# Shaping a nanobody against a DUF4157 protein

The nanobody covers a surface of helices and loops on a DUF4157 domain-containing protein from Chitinophagaceae. The helices present leucines bordered by charged side chains, and both ends of the target chain offer backbone groups for hydrogen bonding.

Target sequence: MKISIKERSLIAWIATLFLKQKKVAIVTCNIIHLWNTGKEEFLENKKWLQHELVHVLQYREHGCFKFMALYLWESLKKGYHRNKFEEEARLYENESALSSLVQVK

Starting nanobody: QGQLVESGGGLVQPGGSLRLSCADAGDGIDFDNAAWYRQAPGKERELVARIDEDGDIDYADFVKGRFTISRDNAKSTLYLQMNSLKPEDTAMYYCARLDYKRGVRFYWGQGTRVTVSA

A model of the two together, with the target as the first chain:
Amino acid sequence: MKISIKERSLIAWIATLFLKQKKVAIVTCNIIHLWNTGKEEFLENKKWLQHELVHVLQYREHGCFKFMALYLWESLKKGYHRNKFEEEARLYENESALSSLVQVK
Amino acid sequence: QGQLVESGGGLVQPGGSLRLSCADAGDGIDFDNAAWYRQAPGKERELVARIDEDGDIDYADFVKGRFTISRDNAKSTLYLQMNSLKPEDTAMYYCARLDYKRGVRFYWGQGTRVTVSA
């Protein structure tokens, strides 16, 4: 599975304003956007990496723009923590096979 | 139906070859994102080889051209051709596949034992 990682991403910086967090990783389609964390540091944090990789797979499953809409609708209905896509991502945080299948471009 | 079964392991002399196979008891699975892992006694499970949906392949450094991963999605089978086997290749070998067409799902096999001894 191939992914792209973008350090110092404007999209991730914008997300810090809404999430009120200093270190952010956010997925758009096949790109993991980072703010205030480096690529190497992020990749070493396997639990965090595997969480975000589930979001990449959700984008691939549903389609990029469709997933964005589904995710936002779910968040409006149930909030972030109970969002079913976030629950799925937390389910696989400890699945080491997920990060082993990744190739960073 | 989602349970992977490895076969082809066994006892072999150094320099020998084995071909491992991995299949599902059910039909219609794919190996679009799949890998072989191994676990030697007292060691952690480690990646041996992986293949992705584009057909791109990556091998662990210790393979050094000795192993070849391949798949036949028409037969729903993943393969690992192992040549020039060494005693340090002795381990349980596991296949794994990732499916995300109906939610994210990981599947592991039970493993097949490979023993390389003089």
């Amino acid at each position: 599975m191939k992914i792209s990682i973008k350090e110092r991403s404007l999209i991730a910086w914008i997300a810090t304003l809404f999430l009120k967090q200093k270190k952010v990783a956010i997925v758009t389609c096949n790109i993991i956007h980072l703010w205030n964390t480096g690529k190497e540091e992020f990749l070493e944090n396997k639990k965090w990496l595997q969480h975000e990789l589930v979001h990449v797979l959700q984008y691939r499953e549903h389609g990029c723009f469709k997933f964005m809409a589904l995710y936002l609708w779910e968040s409006l209905k149930k909030g972030y923590h109970r969002n079913k896509f976030e629950e799925e991502a937390r389910l696989y945080e400890n699945e080491s096979a997920l990060s082993s299948l990744v190739q960073v471009k | 139906q989602g349970q992977l079964v490895e076969s082809g392991g066994g006892l072999v002399q150094p320099g020998g070859s084995l071909r491992l196979s991995c299949a599902d008891a059910g039909d219609g699975i794919d190996f679009d994102n799949a890998a072989w892992y191994r676990q030697a006694p007292g060691k952690e499970r480690e990646l041996v080889a992986r293949i992705d949906e584009d057909g791109d392949i990556d091998y662990a450094d210790f393979v050094k051209g000795r192993f070849t991963i391949s798949r036949d999605n028409a037969k729903s089978t993943l393969y690992l051709q192992m040549n020039s086997l060494k005693p340090e290749d002795t381990a349980m070998y596991y296949c794994a596949r990732l499916d995300y067409k109906r939610g994210v799902r990981f599947y592991w096999g039970q493993g097949t034992r490979v023993t390389v001894s003089a």

All structures here are predicted, and the changes in binding are computed from them rather than measured. Numbering runs sequentially along each chain, and residues belong to the binder unless marked as the target's. Each trial modifies the parent sequence, the best design so far, and is compared with it. CDR1, CDR2 and CDR3 are the nanobody's variable loops.

## CDR3 and the target helices

Trial 1 makes Val104Asn + Phe106Ile in CDR3. Val104 rests against target Val54, Leu57, Glu88 and Tyr92, its backbone hydrogen bonding to the last two, while Phe106 covers target Glu95 and Ala97. The variant is expected to be a stronger binder and becomes the parent sequence. Asn104 only grazes target Tyr92, whereas Ile106 keeps the ring's partners and adds target Leu98. An aliphatic side chain may suit that patch, though neither change is tested alone.

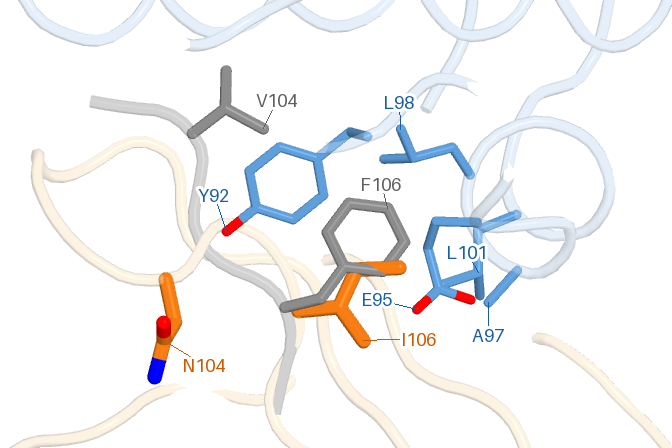
Val104Asn + Phe106Ile by target Tyr92, Ala97 and Leu98, with old side chains gray, new ones orange and target residues blue. Here and below, any dashes link polar atoms that lie close in one sampled model; the text counts only contacts that most of the models share.

Trial 2 combines Asn33Asp + Ala34Thr + Glu53Asp + Ile106Phe. In CDR1, Asn33 hydrogen bonds to the backbone of target Met1 and Ala34 brushes target Leu101. Glu53 in CDR2 forms a salt bridge with target Arg60, and Ile106 occupies the patch just described. A much weaker binder is expected. Both aspartates preserve their predecessors' contacts, Thr34 has no steady partner, and Phe106 trades target Leu98 for Leu101. These small differences do not explain the loss.

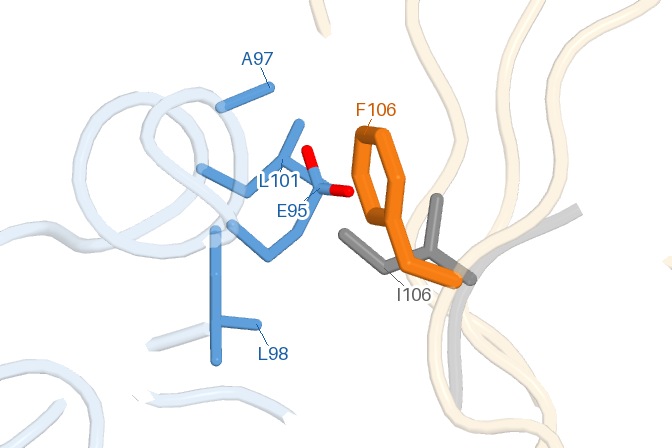
Ile106Phe beside target Glu95, Ala97, Leu98 and Leu101.

Trial 3 places Leu98Tyr + Arg105Tyr in CDR3. Binder Leu98 touches target Met1 and Leu101, while Arg105 lies against target Leu57 and Tyr92 and forms salt bridges with target Glu61 and Glu88. This pair is expected to give a much weaker binder. Tyr98 adds target Leu57, and Tyr105 replaces the bridges with hydrogen bonds. Lost charge pairing in this loop, or extra bulk at position 98, may be responsible.

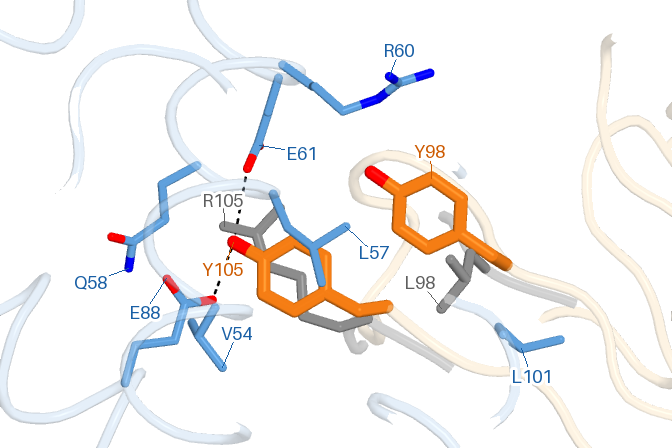
Leu98Tyr + Arg105Tyr among target Leu57, Glu61, Glu88 and Leu101.

Trial 4 tests Asp56Pro + Tyr100Arg + Arg102Tyr + Asn104Gln. Asp56 in CDR2 pairs with target Lys2, and Tyr100 leans on target Leu57 and Arg60. Arg102 and Asn104 skim target Glu88 and Tyr92, respectively. The expectation is a much weaker binder, with no reliable placement on the target. Proline cannot keep the salt bridge and Arg100 might repel target Arg60, but both reasons are conjecture.

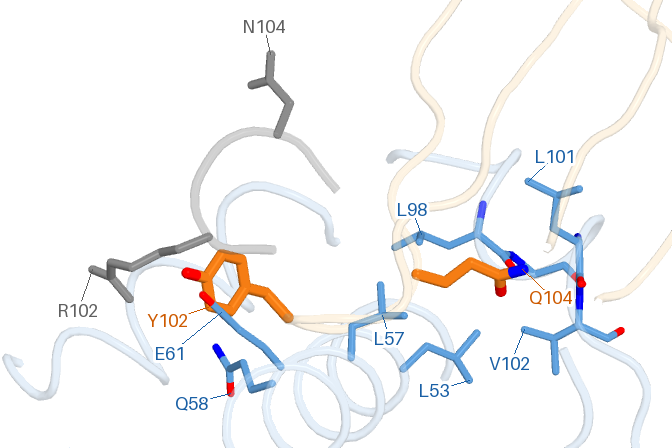
Arg102Tyr + Asn104Gln overlaid on the earlier pose, with target Leu57, Glu61 and Leu101.

Trial 5 pairs Ala35Gly + Arg105Glu, changing a CDR1 residue that brushes target Leu101 and the arginine that bridges two target glutamates. It too is expected to be a much weaker binder. Its pose is uncertain, although repulsion between Glu105 and those acids is a plausible cause.

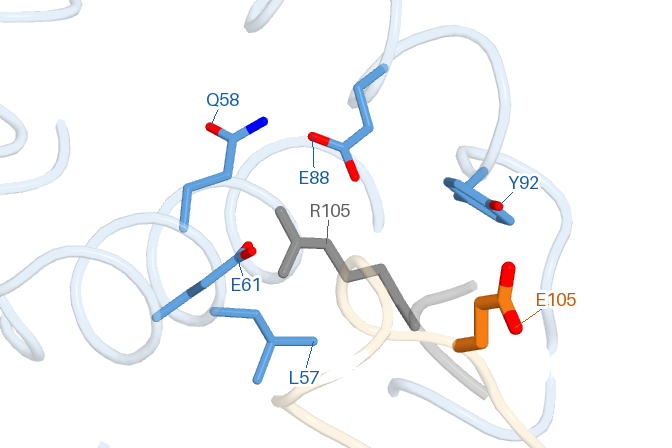
Arg105Glu near target Glu61, Glu88 and Tyr92.

Trial 6 applies Asn33Asp + Ile106Phe, at the contacts with target Met1 and the patch around target Ala97. A weaker binder is expected. Both positions keep their partners and Phe106 adds target Leu101, but framework Tyr37 loses a hydrogen bond to target Ser100. The milder loss suggests that Ala34Thr, Glu53Asp or both added to the cost in trial 2.

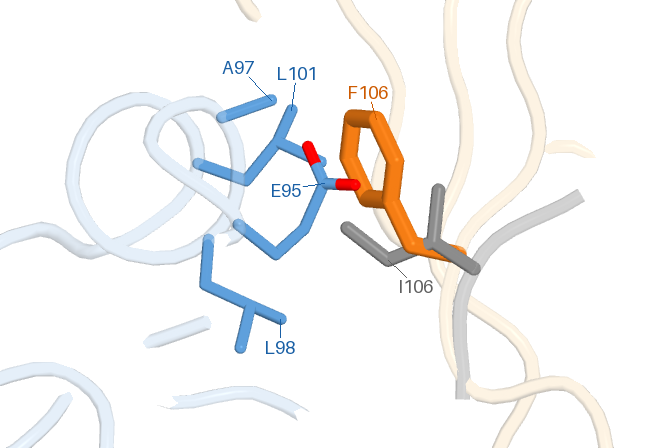
Ile106Phe with target Ala97, Leu98 and Leu101.

## CDR2 and the target's chain ends

Trial 7 introduces Asp52Glu + Asp56Gly + Arg102Tyr + Ile106Leu. Both aspartates form salt bridges with target Lys2, Arg102 skims target Glu88, and Ile106 meets target Glu95, Ala97 and Leu98. The result is expected to be a much weaker binder. No dependable pose emerges, so disrupted pairing with the lysine is only a possibility.

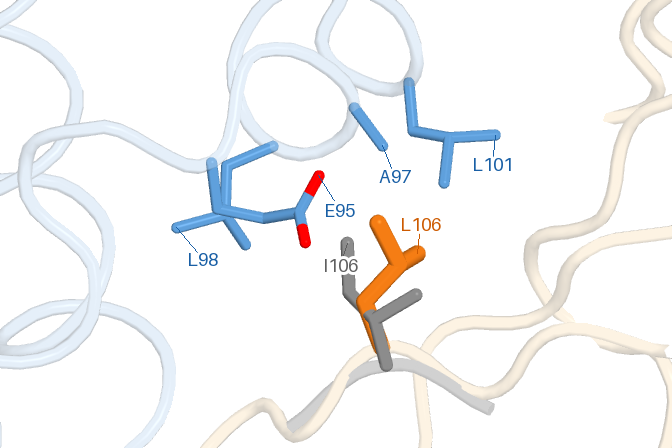
Ile106Leu overlaid on the earlier pose, near target Ala97 and Leu98.

Trial 8 makes Asp56Leu + Lys101Ser. Asp56 pairs with target Lys2, while Lys101 in CDR3 hardly reaches target Glu61. The variant is expected to be a weaker binder. Leu56 only grazes target Lys2 and Gln103, Ser101 has no lasting contact, and Tyr37 loses its bond to target Ser100. The missing salt bridge probably contributes.

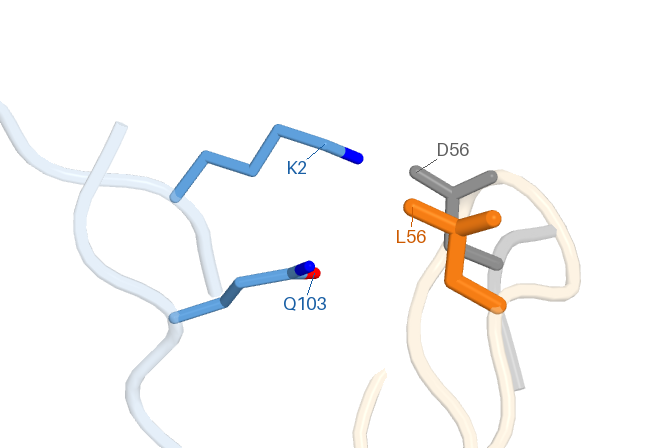
Asp56Leu beside target Lys2 and Gln103.

Trial 9 combines Arg50Lys + Leu98Ile + Tyr100Phe + Lys101Asp. Arg50 in CDR2 hydrogen bonds to the backbone of target Ser100 and Val102. Binder Leu98 touches target Met1 and Leu101, Tyr100 meets target Leu57 and Arg60, and Lys101 skims target Glu61. Together the changes are expected to yield a weaker binder. Lys50 keeps both bonds, Ile98 swaps target Met1 for Leu57, and Phe100 picks up that methionine. The contacts give no clear cause, though Asp101 brings a like charge near target Glu61.

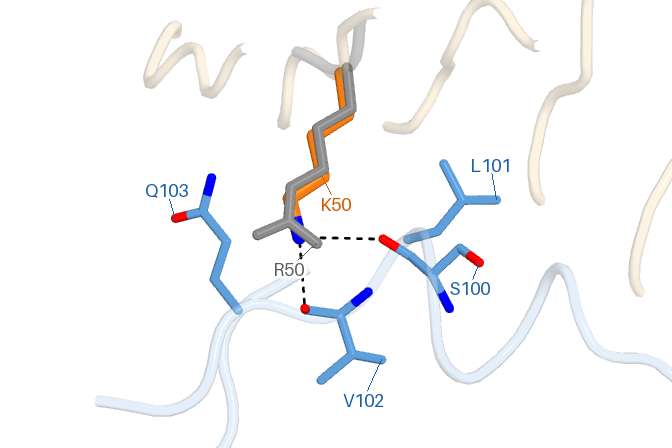
Arg50Lys along target Ser100, Leu101 and Val102.

## The charged helix edge and neighboring patches

Trial 10 tests Tyr100Ile + Arg102Gly, replacing the ring on target Leu57 and Arg60 and an arginine that scarcely meets target Glu88. A stronger binder is expected, and both changes enter the parent sequence. Ile100 touches target Arg60 and Glu61, while Gly102 has no steady partner. Tyr37 loses its bond to target Ser100, and binder Leu98 leaves target Leu101. The contacts do not explain the gain, but glycine may let the loop settle more easily.

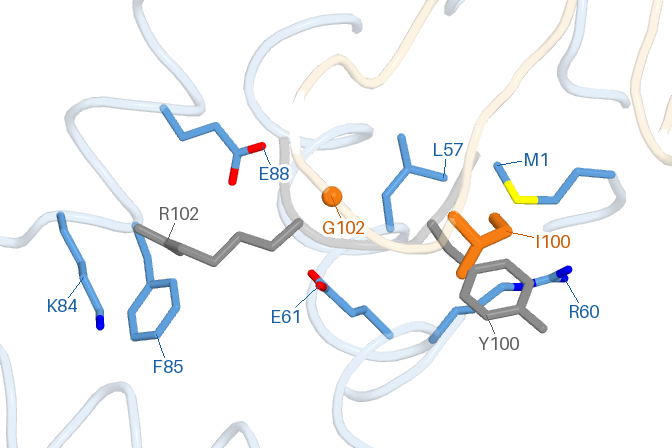
Tyr100Ile + Arg102Gly near target Arg60, Glu61 and Glu88.

Trial 11 makes Arg50Gln + Lys101Tyr. Arg50 holds the backbone of target Ser100 and Val102, and Lys101 brushes target Glu61. The variant is expected to be a comparable binder and is not kept. Gln50 bonds to target Ser100 only, Tyr101 settles against target Glu61, and Tyr37 and Asp58 gain hydrogen bonds to target Ser100 and Gln103, respectively. Gains and losses may cancel.

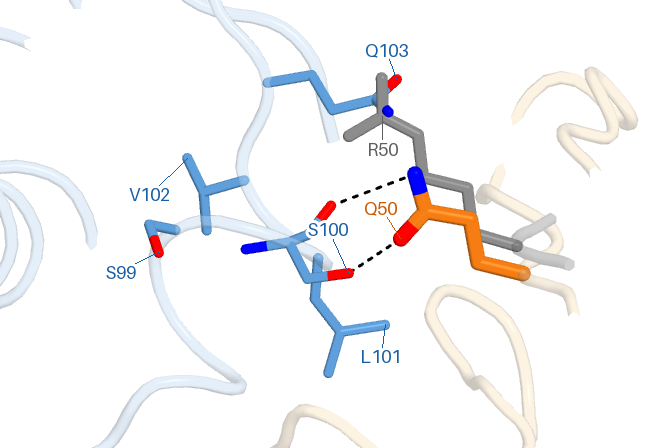
Arg50Gln beside target Ser100, Val102 and Gln103.

Trial 12 pairs Arg50Trp + Leu98Ile, changing the same arginine and a leucine now against target Met1 and Leu57. Here a much weaker binder is expected. Trp50 touches target Leu101 and Gln103, bonding to the former's backbone, and Ile98 meets target Leu57 and Leu101. The rigid ring may be a poor substitute for a flexible donor that reaches target Ser100.

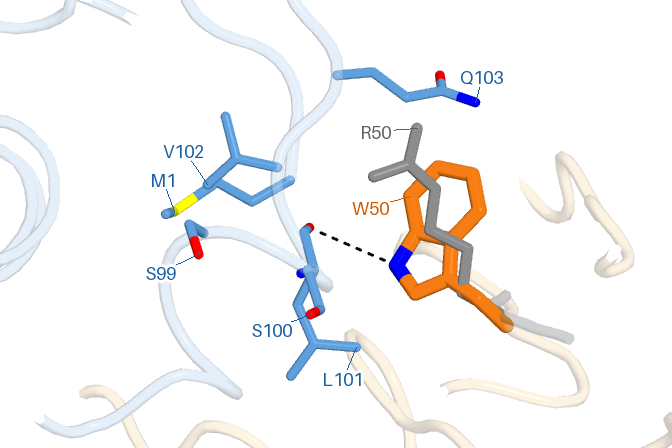
Arg50Trp by target Ser100, Leu101 and Gln103.

Trial 13 applies Asp54Asn + Ile106Val. Asp54 in CDR2 pairs with target Lys2, and Ile106 covers target Glu95, Ala97 and Leu98. Expected binding is about unchanged, so the parent sequence stays. Asn54 loses the salt bridge, while Val106 retains all three partners. That bridge appears dispensable, and a smaller branched side chain seems adequate.

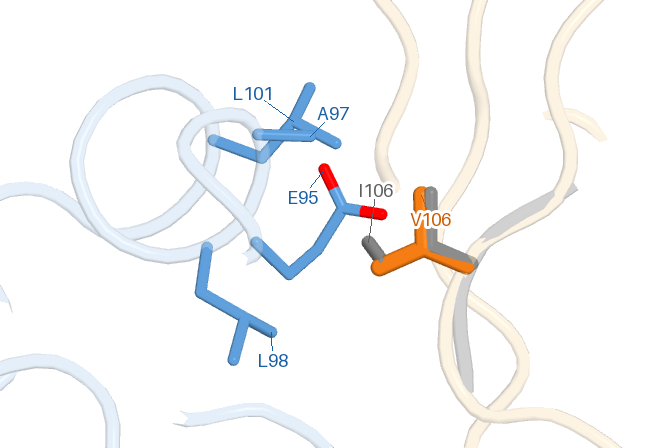
Ile106Val with target Glu95, Ala97 and Leu98.

Trial 14 introduces Gly28Ile + Ile29Val + Ile100Tyr + Asn104Val. The two CDR1 residues lack steady contacts, Ile100 touches target Arg60 and Glu61, and Asn104 grazes target Tyr92. A binder of similar strength is expected, and nothing is carried forward. Tyr100 and Val104 both reach target Leu57, and the backbone at 104 bonds to target Glu88 and Tyr92. These gains may be offset as Asn33 releases target Met1 and Asp52 releases target Lys2.

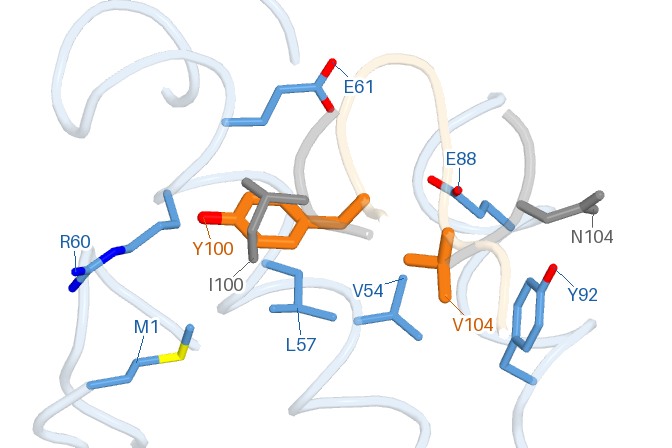
Ile100Tyr + Asn104Val among target Leu57, Glu88 and Tyr92.

Trial 15 tests Ile100Tyr + Ile106Phe, replacing the isoleucines at target Arg60 and Glu61 and around target Ala97. This variant is expected to be a weaker binder. Tyr100 trades target Glu61 for Leu57, and Phe106 adds target Leu101. The contacts offer no clear explanation, but trials 2 and 6 also cast suspicion on phenylalanine here.

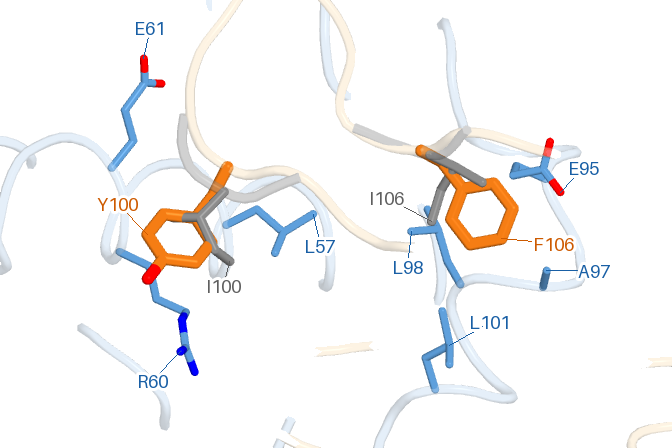
Ile100Tyr + Ile106Phe near target Leu57, Arg60, Ala97 and Leu101.

Trial 16 makes Arg50Val + Arg105His. Arg50 bonds to the target backbone, and Arg105 bridges target Glu61 and Glu88. The expectation is a much weaker binder. Val50 merely rests on target Leu101, and His105 has no steady partner. Losing two polar anchors with little compensation is the likely cause.

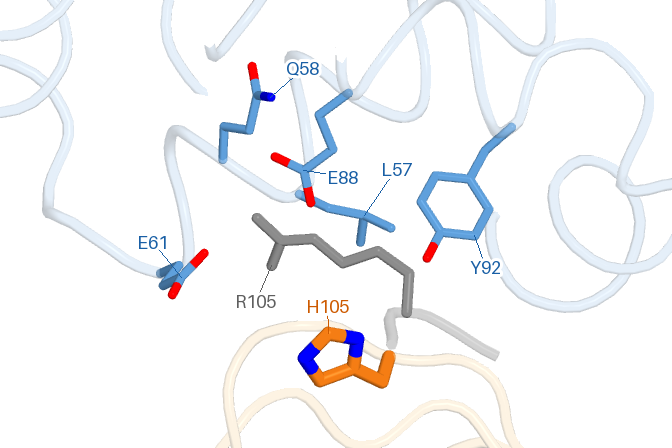
Arg105His near target Glu61, Glu88 and Tyr92.

Trial 17 combines Glu53Asp + Ile100Tyr + Asn104Val + Arg105His. Glu53 engages target Met1 and Arg60, Ile100 touches target Arg60 and Glu61, Asn104 skims target Tyr92, and Arg105 bridges the two target glutamates. The variant is expected to be a stronger binder and becomes the parent sequence. Asp53 keeps both partners, and Tyr100 adds target Leu57 and a hydrogen bond to target Arg60. Val104 engages target Leu57, Glu88 and Tyr92, while His105 only brushes that tyrosine. Valine may take over much of the arginine's role, although no single change can be credited.

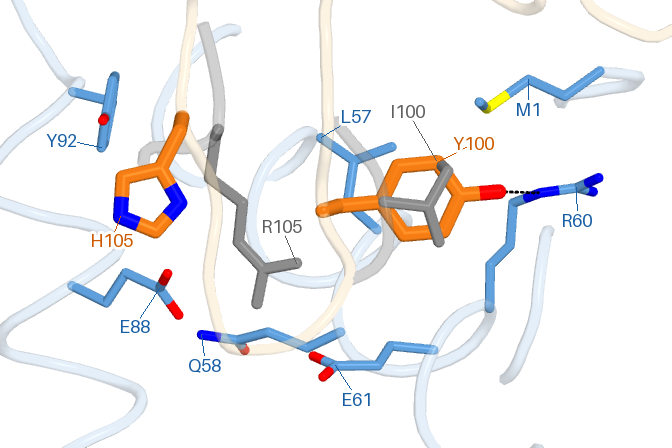
Ile100Tyr + Arg105His among target Leu57, Arg60, Glu61 and Tyr92.

## The whole interface

The best design is that of trial 17. It differs from the start by Glu53Asp + Arg102Gly + Arg105His + Phe106Ile and is expected to be a much stronger binder, with a confidently predicted interface.

Final nanobody: QGQLVESGGGLVQPGGSLRLSCADAGDGIDFDNAAWYRQAPGKERELVARIDDDGDIDYADFVKGRFTISRDNAKSTLYLQMNSLKPEDTAMYYCARLDYKGGVHIYWGQGTRVTVSA

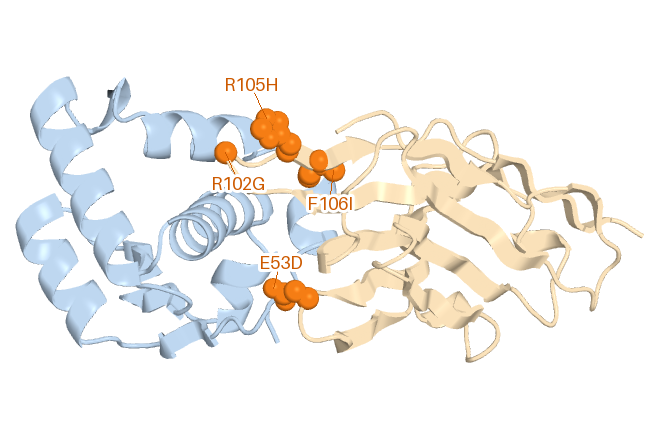
The final complex, with the target pale blue, the binder pale orange and side chains that differ from the start as orange spheres.

Because every trial bundles changes, preferences at single positions are inferences. The predictions favor nonpolar cover of target Leu57 by binder Leu98, Tyr100 and Val104, with isoleucine also workable at 100 and a flexible glycine at 102. Position 106 does best with isoleucine or valine beside target Ala97, which framework Tyr37 and Trp108 also contact. Target Glu88 and Tyr92 appear to need a partner, either Arg105 or Val104 with its backbone hydrogen bonds.

In CDR2, the predictions favor arginine or glutamine at 50 to reach the backbone of target Ser100, an acid at 53 facing target Arg60, and retention of Asp56, although it is not among the final contacts. They disfavor phenylalanine at 106, tryptophan or valine at 50, replacing binder Leu98, and placing acids near target Glu61 and Glu88.